Nanobody design against an asterid S-phase kinase-associated protein

Target sequence: MSSSKTIVLRSSDGETFVVDEVVAVESQTIKHMIEDGCADTSIPLPNVTSKILSKVIEYCKKHVETPNSDERSLKRILNPLILTL

Starting nanobody (VHH): QVQLVESGGGLVQPGGSLRLSCAASGSISRFNYVGWYRQAPGEQRESVASMLRKGSAVYADSVKGRFTISRDNAKNTVALQMNSLKPEDTAVYYCHASLGLRGEVYDYWGQGTQVTVSS

Here is the predicted structure of the unmutated complex.
Amino acid sequence: MSSSKTIVLRSSDGETFVVDEVVAVESQTIKHMIEDGCADTSIPLPNVTSKILSKVIEYCKKHVETPNSDERSLKRILNPLILTL
Amino acid sequence: QVQLVESGGGLVQPGGSLRLSCAASGSISRFNYVGWYRQAPGEQRESVASMLRKGSAVYADSVKGRFTISRDNAKNTVALQMNSLKPEDTAVYYCHASLGLRGEVYDYWGQGTQVTVSS
Repeated sequence: MSSSKTIVLRSSDGETFVVDEVVAVESQTIKHMIEDGCADTSIPLPNVTSKILSKVIEYCKKHVETPNSDERSLKRILNPLILTL
Repeated sequence: QVQLVESGGGLVQPGGSLRLSCAASGSISRFNYVGWYRQAPGEQRESVASMLRKGSAVYADSVKGRFTISRDNAKNTVALQMNSLKPEDTAVYYCHASLGLRGEVYDYWGQGTQVTVSS
């Protein structure tokens, strides 16, 4: 049985972002938090503002849809921020 | 409907300590996390610390090493031990509980307790 699963991410300033789990796990930090037992959950990200989180989600969505897109340049900007999650 | 009530705020000197407590009217073990936000006047609300369902904690970098979040499931309380307080920690502290279910978010907020760090 397969079902679409969504994850709720909450930024440091309190905004919520609903994303598919497939998109969320493009971030290694979020993936590790899901693995720590927060699946089917709301996940607090105390060190990422909503401004930054929206860009991370946009990057992750593009990577899932088109893995060979311009991920390299966006990754250089976002990887330090993702690692601080 | 769950209600959250904070206590333990007050005035303290820099370097001092305070312990905040958040009492829930229902079971806190149902939430994905229960934790603390803070907001200073004119500033954006910010996450401070959260206790996840399985008992792990996450902290804002600005408080890591100084603040400790803990949970007492029998009393339905979450506490924030705040040590080495700085003037920058001055804010209203809000207890927050969140439950995310299949894209819906259920949020519960307390009314807040004032923490003032000043000589």

The site on the target includes strand residues V8, R10, S11, G14, T16, S42 and P44, helix residue M33, and loops at S12–D13, G37–T41 and P46–N47. Numbering runs sequentially along each chain and follows no antibody scheme. All structures and outcomes here come from computational prediction, and binding has not been measured.

In the starting design, the binder's Y33, H96 and D107 gather around target R10, while its Y33, S50 and L52 rest on target P44. The framework takes part too, with binder Q44, S47 and D61 meeting target D13, S12 and N47, respectively. Each step makes substitutions in the working design, the best one so far, and is compared with it.

Step 1. S98T and V105L, both in CDR3, are predicted to impair binding severely. Binder S98 hydrogen-bonds to target S42, and V105 sits against target V8; after the substitutions, the model cannot place the nanobody reliably. Each adds only one carbon, which suggests a tight fit at one or both positions, but their effects cannot be separated. Neither is kept.

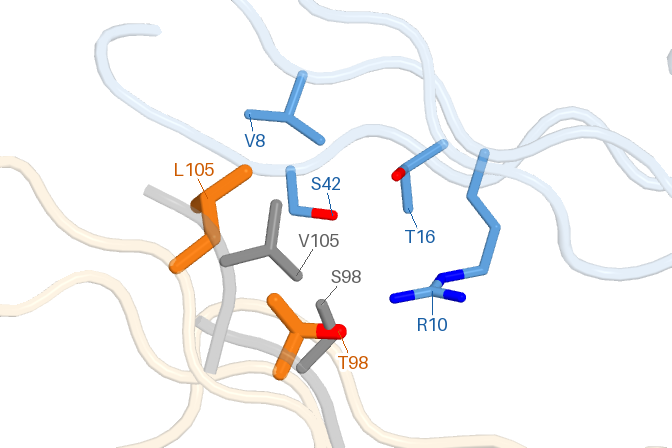
S98T and V105L laid onto the earlier pose near target V8, R10, T16 and S42, with old side chains gray, new ones orange and target residues blue. Here and below, any dashes link polar atoms that lie close in one sampled model; only those that persist from model to model count as bonds in the text.

Step 2. With Y33H in CDR1 and L52I in CDR2, predicted binding falls sharply. Binder Y33 hydrogen-bonds to target R10 and lies against S42 and P44, while binder L52 touches target M33, C38 and P44. The variant has no dependable pose. Histidine has less reach than tyrosine, and isoleucine branches closer to the backbone than leucine, so either could spoil the fit around P44. Both are dropped.

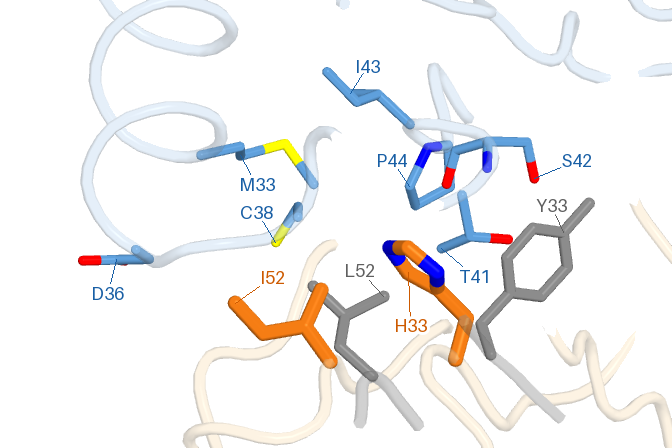
Y33H and L52I beside target M33, C38, S42 and P44.

Step 3. E104M in CDR3 leaves predicted binding essentially unchanged. Neither glutamate nor methionine makes a lasting contact with the target, which probably explains why the charge can go without consequence. A hydrogen bond appears between binder N32 and target T41 but brings no overall gain, and the working design keeps E104.

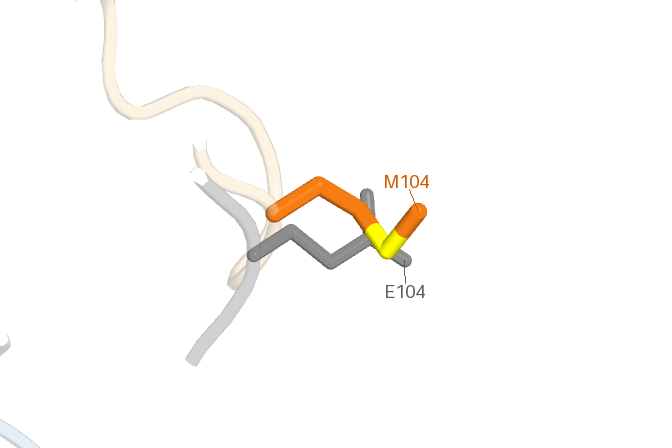
E104M, with no target residue close enough to be drawn.

Step 4. L99K, also in CDR3, is predicted to impair binding. The leucine has no persistent contact with the target, yet with lysine the nanobody's placement becomes uncertain. The contacts do not explain this loss. The substitution is set aside.

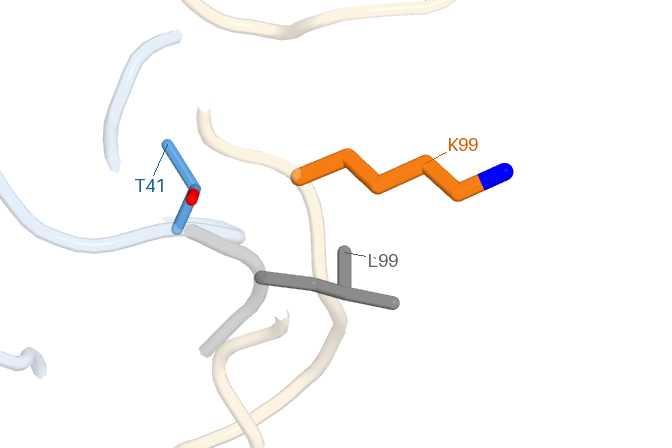
L99K near target T41.

Step 5. Combining L52R in CDR2 with H96R in CDR3 is predicted to impair binding greatly. Binder L52 lies on the largely nonpolar patch of target M33, C38 and P44, and binder H96 rests against target R10. No reliable pose remains. One arginine would bring charge into a greasy patch and the other would face a like charge, so either is a plausible cause. The pair is discarded.

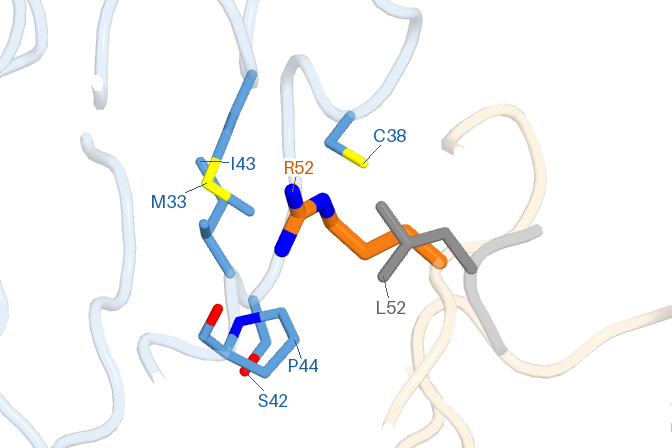
L52R laid onto the earlier pose, near target M33, C38 and P44.

Step 6. V58S in CDR2 together with H96L in CDR3 weakens predicted binding. Binder V58 covers target P46 and H96 leans on target R10, but the variant cannot be positioned with confidence. Serine offers little nonpolar surface to a proline ring, and leucine lacks histidine's flat, polar face for an arginine. Either change may be responsible, and the starting sequence remains the working design.

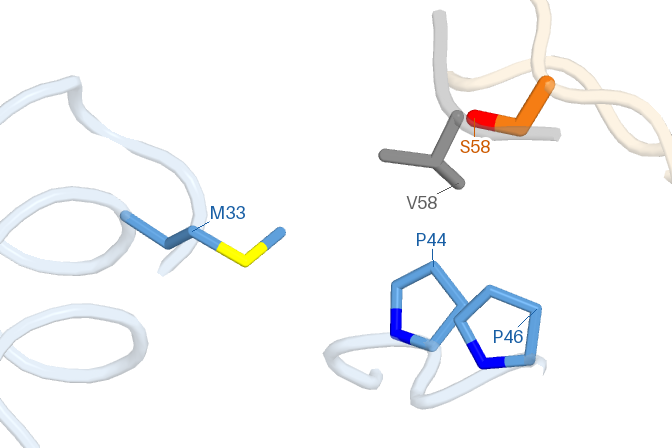
V58S near target M33, P44 and P46.

Step 7. The CDR3 pair S98D and G100K makes no appreciable difference to predicted binding. Binder D98 preserves serine's hydrogen bond to target S42 and adds a salt bridge with target R10. Where G100 grazes target D40 and T41, K100 only brushes D40, and binder L52 loses contact with target C38. The new salt bridge may be offset by that loss or by the cost of taking charged groups out of water. Neither substitution is carried forward.

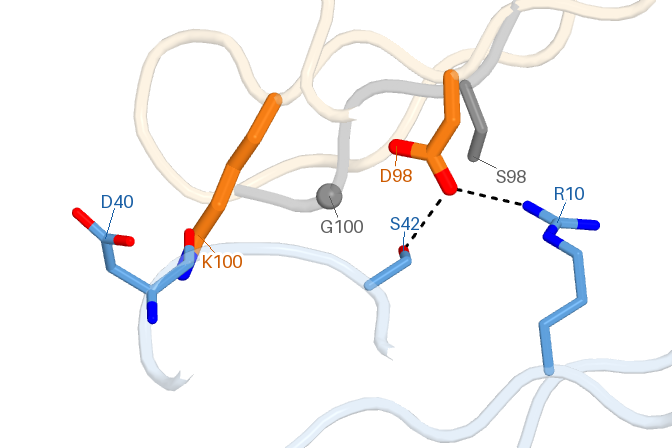
S98D and G100K near target R10, D40 and S42, with the old binder laid onto the new pose.

Step 8. G103Y in CDR3 is predicted to impair binding substantially. The glycine has no regular target contact, and the tyrosine variant yields no trustworthy pose, so lost contacts at this position offer no explanation. The loop may need glycine's backbone freedom, or there may be no room for a ring. G103 stays.

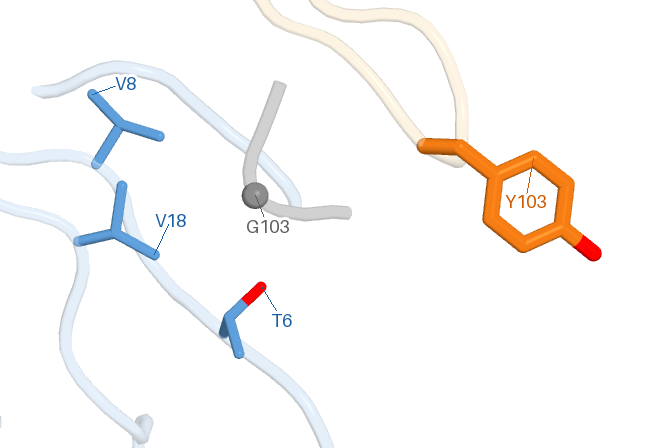
G103Y laid onto the earlier pose, near target T6, V8 and V18.

Step 9. On its own, V105Y in CDR3 causes a large drop in predicted binding. Valine makes a compact nonpolar contact with target V8, whereas tyrosine leaves the complex without a settled arrangement. This suggests limited room at position 105. That reading also fits step 1, although leucine is not tested alone there. The working design retains valine.

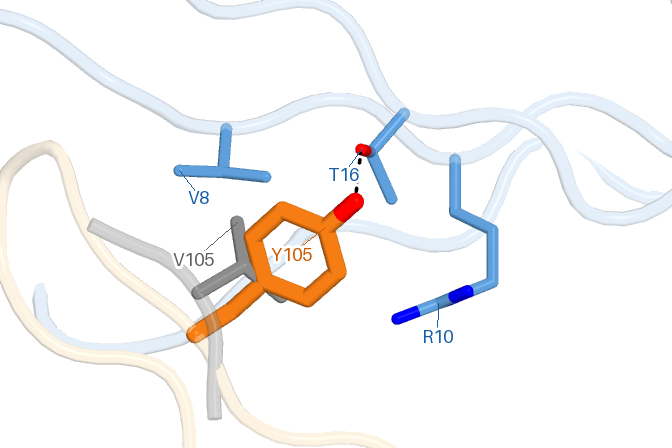
V105Y beside target V8, R10 and T16.

Step 10. Y59F in CDR2 is predicted to improve binding. Both residues hydrogen-bond to target N47 through their backbone, a bond that does not need the tyrosine hydroxyl. The contacts are the same and so do not account for the gain; a subtle effect on the nanobody's own packing is one possibility. Y59F enters the working design.

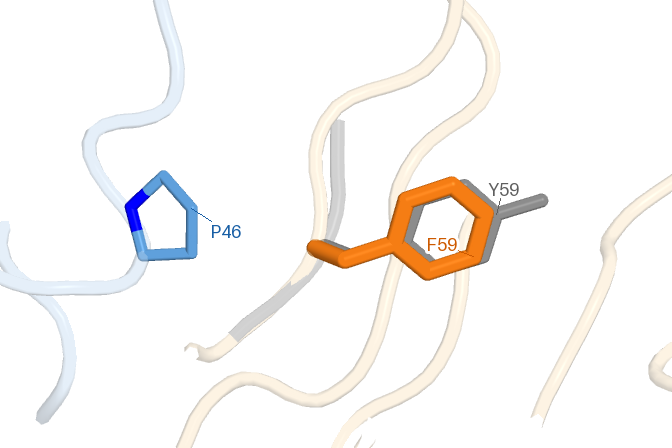
Y59F near target P46.

Step 11. Y33Q in CDR1 is predicted to impair binding severely. In the working design, the tyrosine hydrogen-bonds to target R10 and spreads across target S42, I43 and P44. With glutamine, no convincing pose is found. Glutamine can form hydrogen bonds but has no broad ring to lay on the strand, and the loss of that ring likely matters. Y33 is retained.

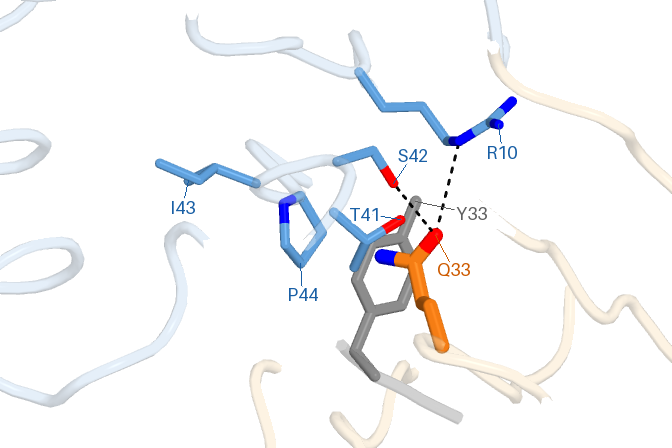
Y33Q among target R10, S42, I43 and P44.

Step 12. Predicted binding is far poorer with L101F and D107F, both in CDR3. Binder L101 only skims target D40, and F101 has no stable contact. Binder D107 forms a salt bridge with target R10, whereas F107, in a different pose of the nanobody, touches target M33, V48 and L85 and makes a backbone hydrogen bond with N47. Losing the salt bridge may release the original pose, though F101 could contribute. The new contacts do not compensate, and both substitutions are dropped.

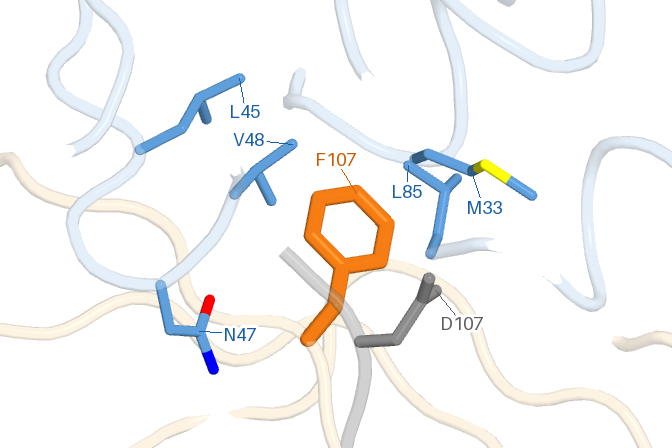
D107F near target M33, N47, V48 and L85, with the old binder laid onto the new pose.

Step 13. S50V in CDR2 and G100L in CDR3 are together predicted to improve binding. Binder V50 keeps serine's contact with target P44 while presenting a more nonpolar surface. L100 nestles against target V8, T41 and S42, where glycine only grazes D40, T41 and S42.

Nearby, binder S98 switches its hydrogen bond from target S42 to R10, and binder N32 gains one to target D40. Binder Y33 loses touch with target I43, and binder K54 with target D36. Fuller nonpolar packing is a likely source of the gain, but neither substitution can be credited alone. Both join Y59F in the working design.

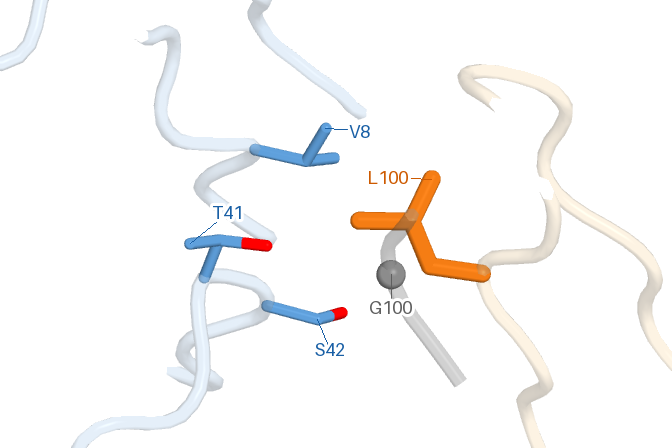
G100L against target V8, T41 and S42.

Step 14. V58L in CDR2 strengthens predicted binding. Leucine sits on target P46 as valine does, and binder L52 picks up contact with target C38. The longer nonpolar side chain may cover the proline better and help seat CDR2, a reading consistent with the loss when serine is part of the pair in step 6. V58L is carried forward.

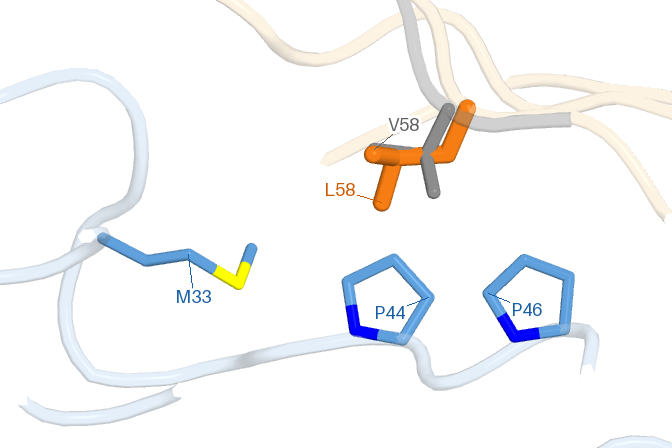
V58L near target M33, P44 and P46.

Step 15. Y33Q, now made in the updated working design, is predicted to impair binding, though less than in step 11. This time a pose holds. Glutamine hydrogen-bonds to target S42, including its backbone, and still touches P44, but tyrosine's bond to R10 is gone.

Binder N32 shifts from target S42 to T41, and binder K54 gains a hydrogen bond to the backbone of target D36. Binder L52 and L100 lose their contacts with target C38 and V8, respectively. The new polar bonds apparently cannot replace the ring and its reach to R10, so tyrosine stays.

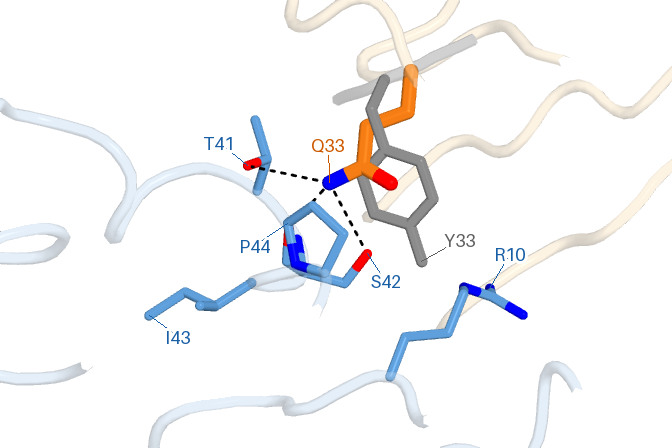
Y33Q in the updated design, near target R10, T41, S42 and P44.

Step 16. S56M in CDR2 has little effect on predicted binding. Methionine packs against target C38, which serine hardly reaches. The added contact may be too exposed to repay the cost of restraining a flexible side chain. The working design keeps S56.

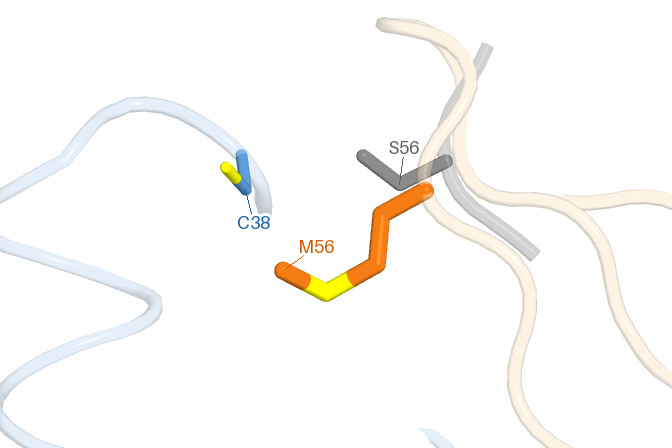
S56M beside target C38.

Step 17. With L99R in CDR3, predicted binding stays about level. Neither residue holds a contact with the target, although binder Y33 gains packing against target R10. Positive charge at position 99 is therefore not always harmful, and the difference from lysine in step 4, tried in an earlier design, remains unexplained. L99R is not adopted.

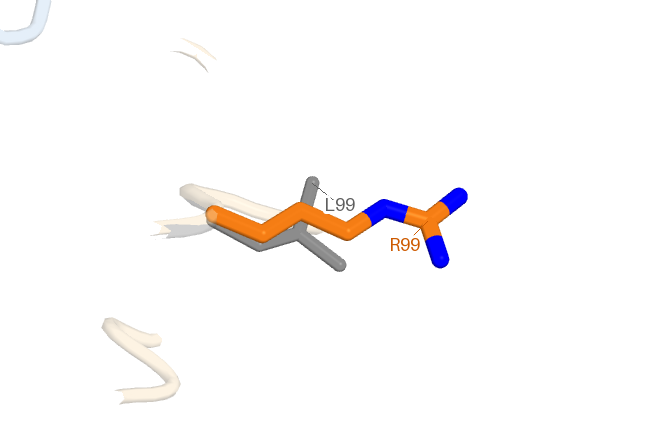
L99R, with no target residue within drawing range.

The best design overall is the one from step 14, carrying S50V, V58L, Y59F and G100L. It is predicted to bind far better than the starting design, with moderate confidence in the modelled interface.

Final sequence: QVQLVESGGGLVQPGGSLRLSCAASGSISRFNYVGWYRQAPGEQRESVAVMLRKGSALFADSVKGRFTISRDNAKNTVALQMNSLKPEDTAVYYCHASLLLRGEVYDYWGQGTQVTVSS

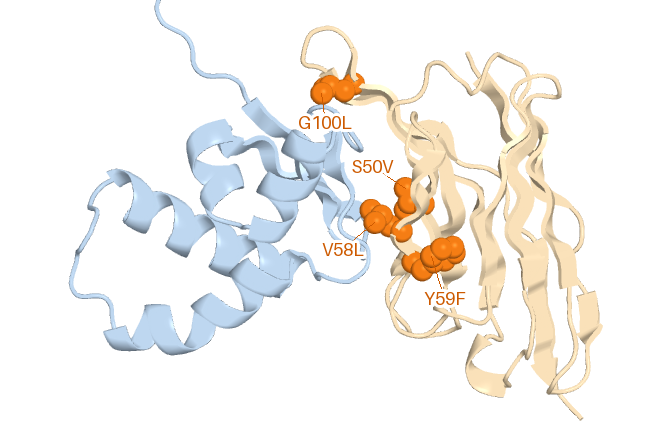
The final complex, with the target pale blue, the binder pale orange and side chains that differ from the start as orange spheres.

The predictions favor a binder that surrounds target R10 with polar partners and covers the neighboring nonpolar surface. Binder Y33 has the clearest support, with a ring that lies on target S42 and P44 while the side chain hydrogen-bonds to R10. Binder H96, S98 and acidic D107 complete that group, though they are changed only in pairs.

On the nonpolar surface, the predictions favor aliphatic side chains of suitable size: binder V50 and L52 at target P44, binder L58 at target P46, and binder L100 and compact V105 at target V8. Phenylalanine is preferred to tyrosine at binder position 59, whose backbone bonds to target N47. Polar contacts line the edges of the final model, with binder N32 and R53 meeting target D40, and binder Q44, S47 and D61 meeting target D13, S12 and N47. These edge residues are not varied, so their importance is untested.

The predictions argue against removing the ring at binder position 33 or placing tyrosine at 103 or 105. With less certainty, they also disfavor arginine at 52 or 96, serine at 58 and loss of the acid at 107. An extra contact alone, such as the salt bridge from binder D98 or the packing of binder M56, need not improve predicted binding.